Tuning a nanobody against the Grb14 PH domain

A proline sits in a short helix on the PH domain of bovine growth factor receptor-bound protein 14 (Grb14), with an arginine and a histidine beside it and aromatic strands nearby. That patch was the site for a ranked series of nanobody mutants. Every structure and binding outcome here was predicted by computer, and none came from an assay.

The target sequence: YPEIHGFLHAKEQGKKSWKKIYFLLRRSGLYFSTKGTSKEPRHLQFFSEFGNSDIYVSLAGKKKHGAPTNYGFCFKPNKAGGPRDLKMLCAEEEQSRTCWVTAIRLLKY

The starting binder: EVQLVESGGGVVQPGGSLRLSCAASGFTLSRNNMYWYRQAAGIERELIASILVGGLIWYVDSVKGRFTISRDNSENTMYLQMNSLRAEDTGLYYCAKPKFDPGSFSTADSDDRPVWGQGTLVTVSS

Residues are numbered sequentially along each chain, not by an antibody scheme. A script made each mutant from the template, meaning the best design so far. The first template had no reliably predicted position on the target.

Consider Y35F+L52V, in the binder's CDR1 and CDR2 loops, which worsened predicted binding. The pair removed a hydroxyl and shortened an aliphatic side chain. Neither template nor mutant docked convincingly, so contacts could not explain the loss.

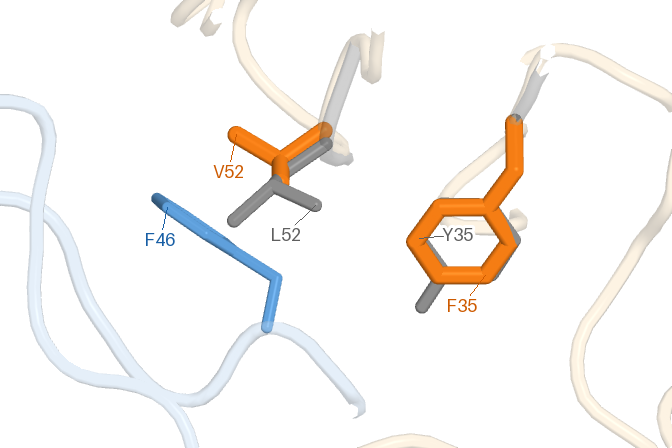
Y35F+L52V near target F46, with the old binder overlaid on the new pose, old side chains in gray, new ones in orange and target residues in blue. Only one of the repeated predictions is pictured each time, with dashes for its possible hydrogen bonds; some don't hold up in repeat predictions, and the text doesn't count them.

The binder was next altered by Y35I+F105I, and its modelled grip loosened. Aromatic rings in CDR1 and CDR3 gave way to branched side chains. The pose stayed uncertain, and neither mutation could be blamed alone.

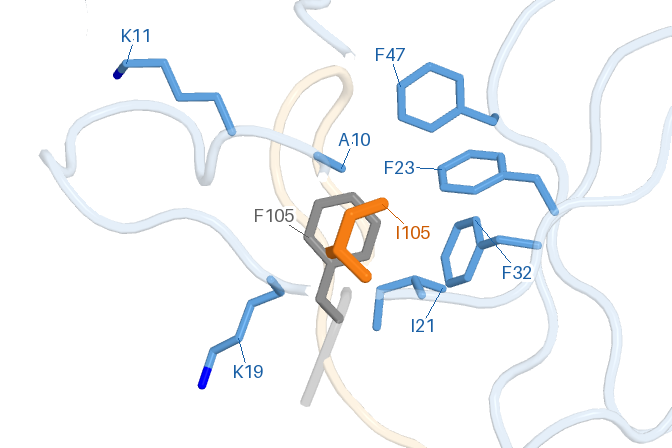
F105I among target A10, K11, K19, I21, F23, F32 and F47.

Binding with Y35V was predicted to worsen. There were still no dependable contacts to read, but this lone mutation suggested that a small branched residue was a poor substitute for the CDR1 tyrosine.

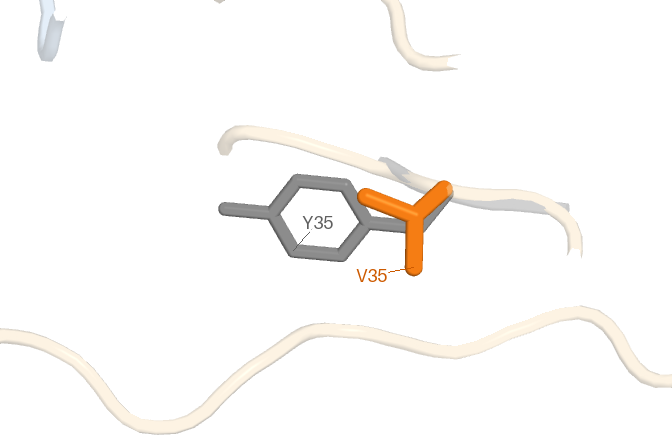
Y35V, with the old binder overlaid on the new pose and no target residue close enough to draw.

Against the template, S104Y likely lost on binding. It replaced a small CDR3 serine with a bulky ring, and with no settled pose the reason remained unclear.

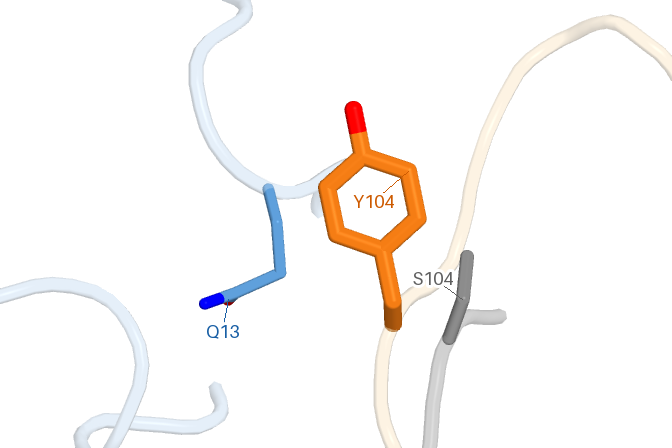
S104Y near target Q13, with the old binder overlaid on the new pose.

For this binder, S50Y hindered computed binding. The same serine-to-tyrosine swap, now in CDR2, also left the complex too uncertain to interpret.

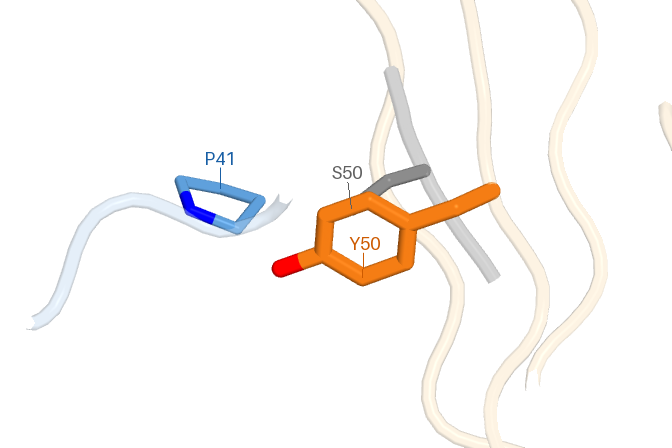
S50Y near target P41.

Consider S106D, which greatly improved predicted binding and became the template. The binder now had a credible pose, in which this CDR3 aspartate just grazed target K19. A negative charge near a lysine may have helped, though so light a contact hardly explained so large a gain.

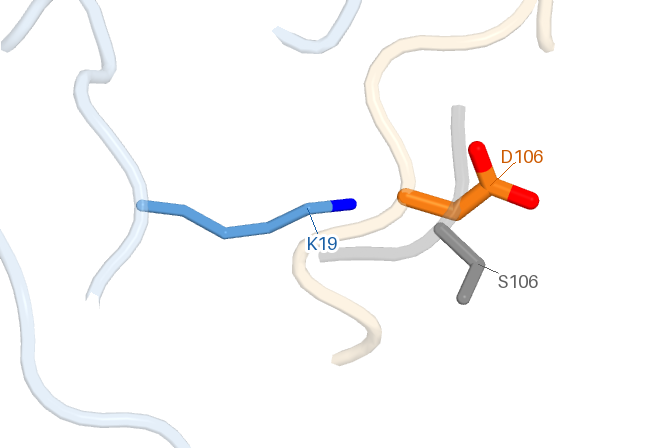
S106D near target K19.

Altering the binder by G55R loosened its expected grip sharply. The CDR2 glycine had brushed target Y31, whereas the arginine mutant had no trustworthy pose. The loop may have needed glycine's small size or its backbone freedom.

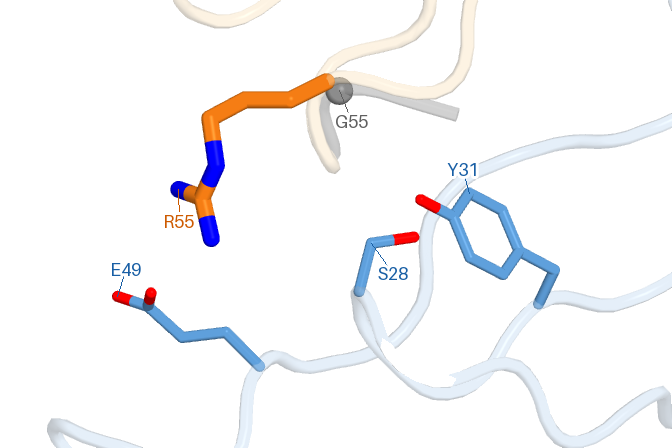
G55R with target S28, Y31 and E49.

Modelled binding with W58D was far worse. The CDR2 tryptophan had rested against target P41, and with aspartate the binder no longer docked reliably. A proline ring offers a nonpolar surface, which a short charged side chain probably covered badly.

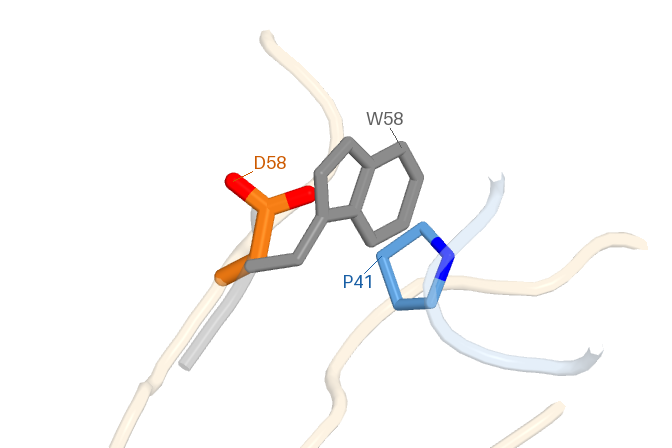
W58D near target P41.

Against the template, F100I likely won on binding, and it was kept. Both phenylalanine and isoleucine at this CDR3 position only skimmed target Q45, so the contacts did not account for the gain.

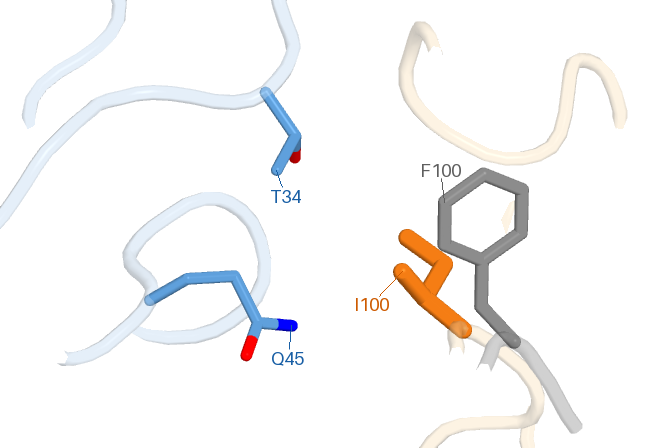
F100I with target T34 and Q45.

For this binder, P114Y severely hindered predicted binding. The CDR3 proline had made no lasting contact, and the tyrosine only just reached target R42. Losing proline's rigidity may have cost more than that touch returned in this template.

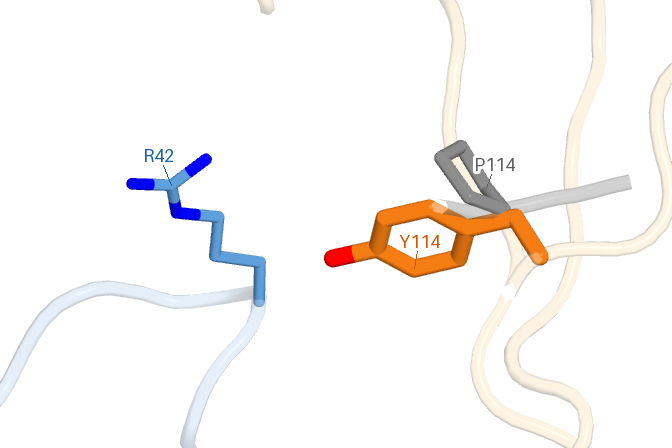
P114Y near target R42.

Consider S50G+S104R, which made computed binding much worse. Binder S50 had lightly touched target P41, and binder S104 target F32, but the mutant could not be placed with confidence. Added flexibility in CDR2, added bulk and charge in CDR3, or both could have been responsible.

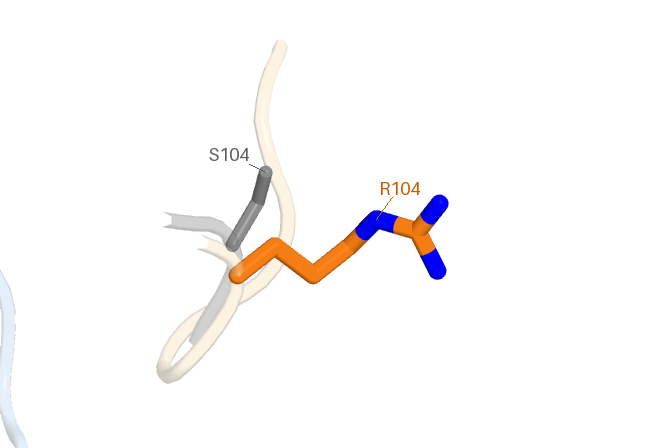
S104R, with no target residue close enough to draw.

The binder was altered by W58L+R113D. Its predicted grip tightened, and both mutations were carried forward. Leucine kept the packing against target P41, suggesting that position 58 needed nonpolar character more than a large ring. CDR3 position 113 had no steady contact before or after, but nearby binder D111 gained salt bridges to target K35 and R42. A more negative loop plausibly suited that basic patch, although neither mutation was tested alone.

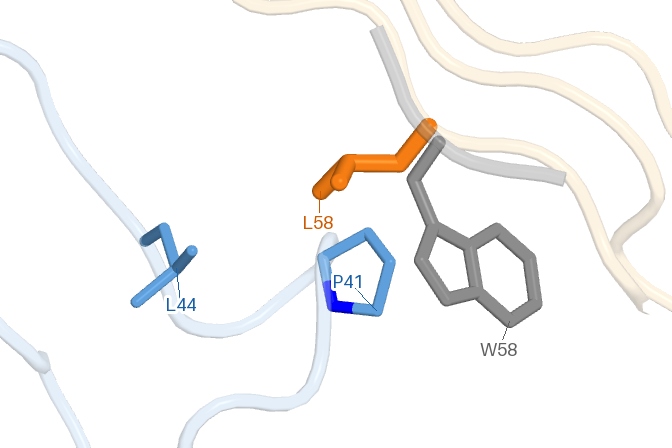
W58L with target P41 and L44.

Binding with P114Y, tried again on this template, improved in the prediction, and the mutation stayed. As before, a proline with no steady contact became a tyrosine grazing target R42. This time binder Y35 gained packing against target P41 and a hydrogen bond to its backbone. Binder F105 settled against target K19, giving up its backbone hydrogen bond to that residue and its packing on target A10 and F47. Only W58L+R113D separated the two attempts, so the tyrosine's value apparently depended on that background.

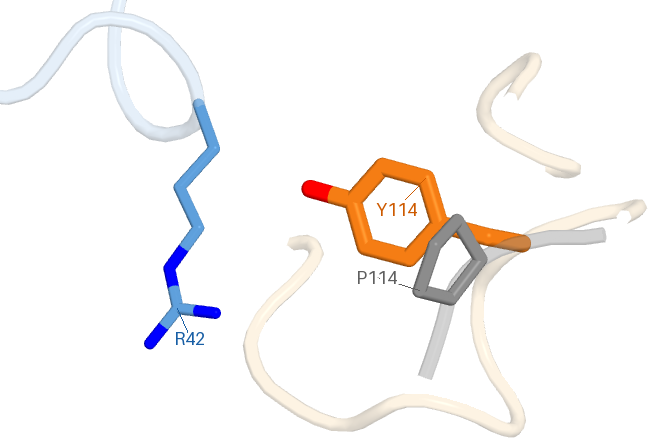
P114Y beside target R42.

Against the template, L52F+P102N likely lost on binding. Phenylalanine 52 kept the leucine's contacts with target Y31 and L44 and added P41. In CDR3, asparagine 102 brushed target F46 as well as Q45, which the proline had touched. Binder F105 picked up target A10 and I21, but binder V53 lost its backbone hydrogen bond to target Y31. That bond, or the proline's stiffness, may have mattered more than the extra packing.

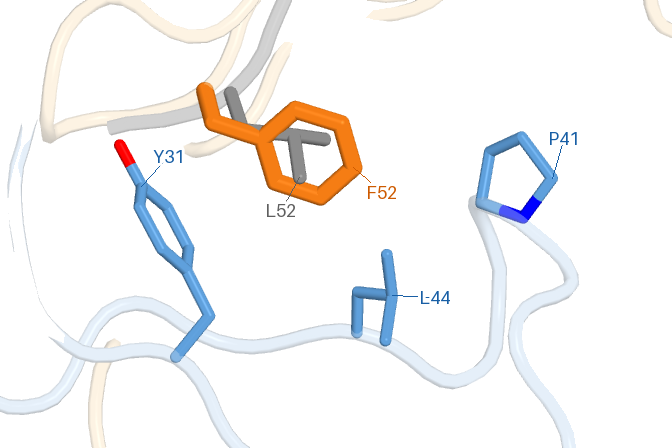
L52F with target Y31, P41 and L44.

For this binder, Y35R+D101S badly hindered modelled binding. The tyrosine had lain against target P41 and R42 and hydrogen-bonded to the P41 backbone, while arginine offered only a bond to the R42 backbone. CDR3 position 101 lost its faint touch on target Q45. Hydrogen bonds also vanished between binder N33, V53 and G103 and target L44, Y31 and Q45, respectively. New packing of binder L47, L52 and L58 on target R42, Q45 and L44 apparently could not compensate.

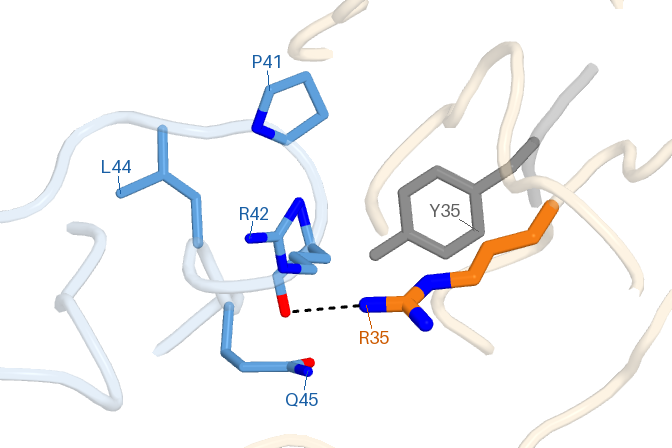
Y35R with target P41, R42, L44 and Q45.

Consider G54A, which worsened predicted binding. The CDR2 alanine leaned on target F46, but the backbone hydrogen bonds from binder G54 and L56 to target Y31 disappeared. Even a methyl group seemed enough to disturb this turn.

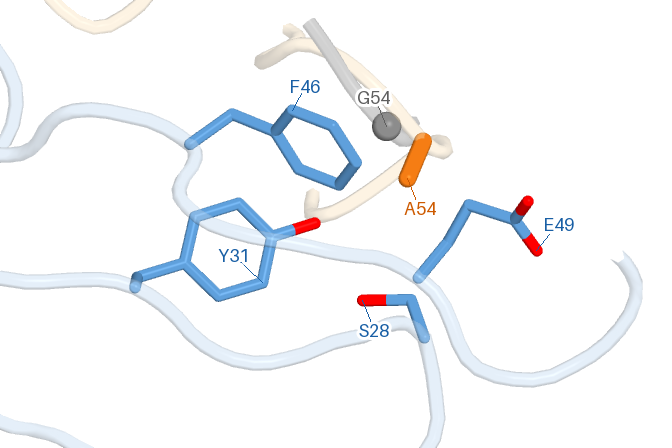
G54A with target S28, Y31, F46 and E49.

The binder was altered by F105V, and its computed grip loosened greatly. The phenylalanine had nestled against target E12, K19 and F32. Valine touched target E12, I21, F32 and F47 and made a backbone hydrogen bond to K19, but the pose shifted. Binder N33 lost its bond to the target L44 backbone, and binder Y35 lost both its bond and its packing at target P41. Binder L47, L52 and L58 again met target R42, Q45 and L44. The smaller side chain may have seated itself at the expense of CDR1.

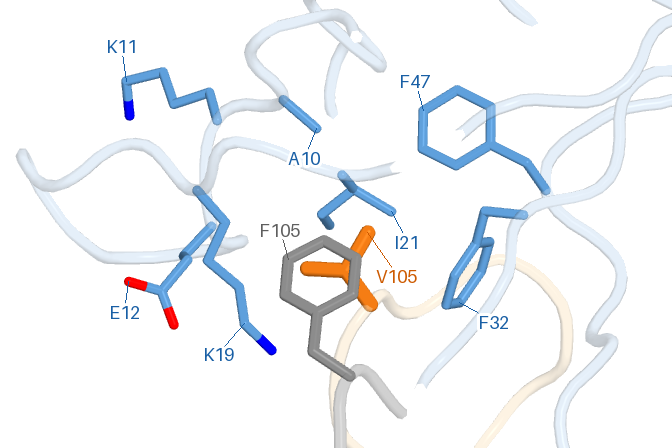
F105V among target A10, K11, E12, K19, I21, F32 and F47.

The best design overall carried W58L+F100I+S106D+R113D+P114Y. It had a confidently modelled interface and was predicted to bind far better than the start.

Its sequence: EVQLVESGGGVVQPGGSLRLSCAASGFTLSRNNMYWYRQAAGIERELIASILVGGLILYVDSVKGRFTISRDNSENTMYLQMNSLRAEDTGLYYCAKPKIDPGSFDTADSDDDYVWGQGTLVTVSS

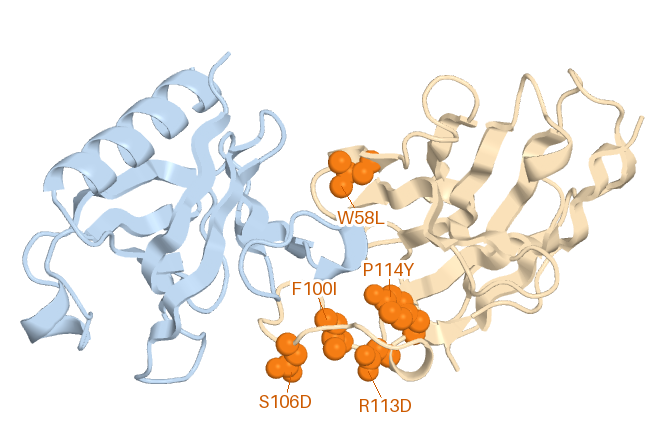
The whole final complex, with the target in pale blue, the binder in pale orange and side chains that differ from the start as orange spheres.

The predictions favored a binder that surrounded target P41 with nonpolar surface, supplied by Y35, framework L47 and L58, while binder Y35 and N33 hydrogen-bonded to the target backbone at P41 and L44. Around target Y31 they favored a compact CDR2, with leucines at 52 and 56 against the ring, glycines at 54 and 55, and backbone hydrogen bonds from positions 53, 54 and 56. Binder V53 also covered target F46.

In CDR3, the preferred design placed aromatic F105 against target E12, K19 and F32, with hydrogen bonds from the G103 backbone to target Q45 and from T107 to the target T34 backbone. The predictions also favored an acidic loop, with binder D106 near target K19 and, in the final model, binder D109 engaging target K35, R42 and H43. They disfavored aspartate at 58, larger residues in the glycine turn, valine at 105 and every mutant that replaced Y35. Extra packing was generally a poor trade when it cost the hydrogen bonds of CDR1 or CDR2.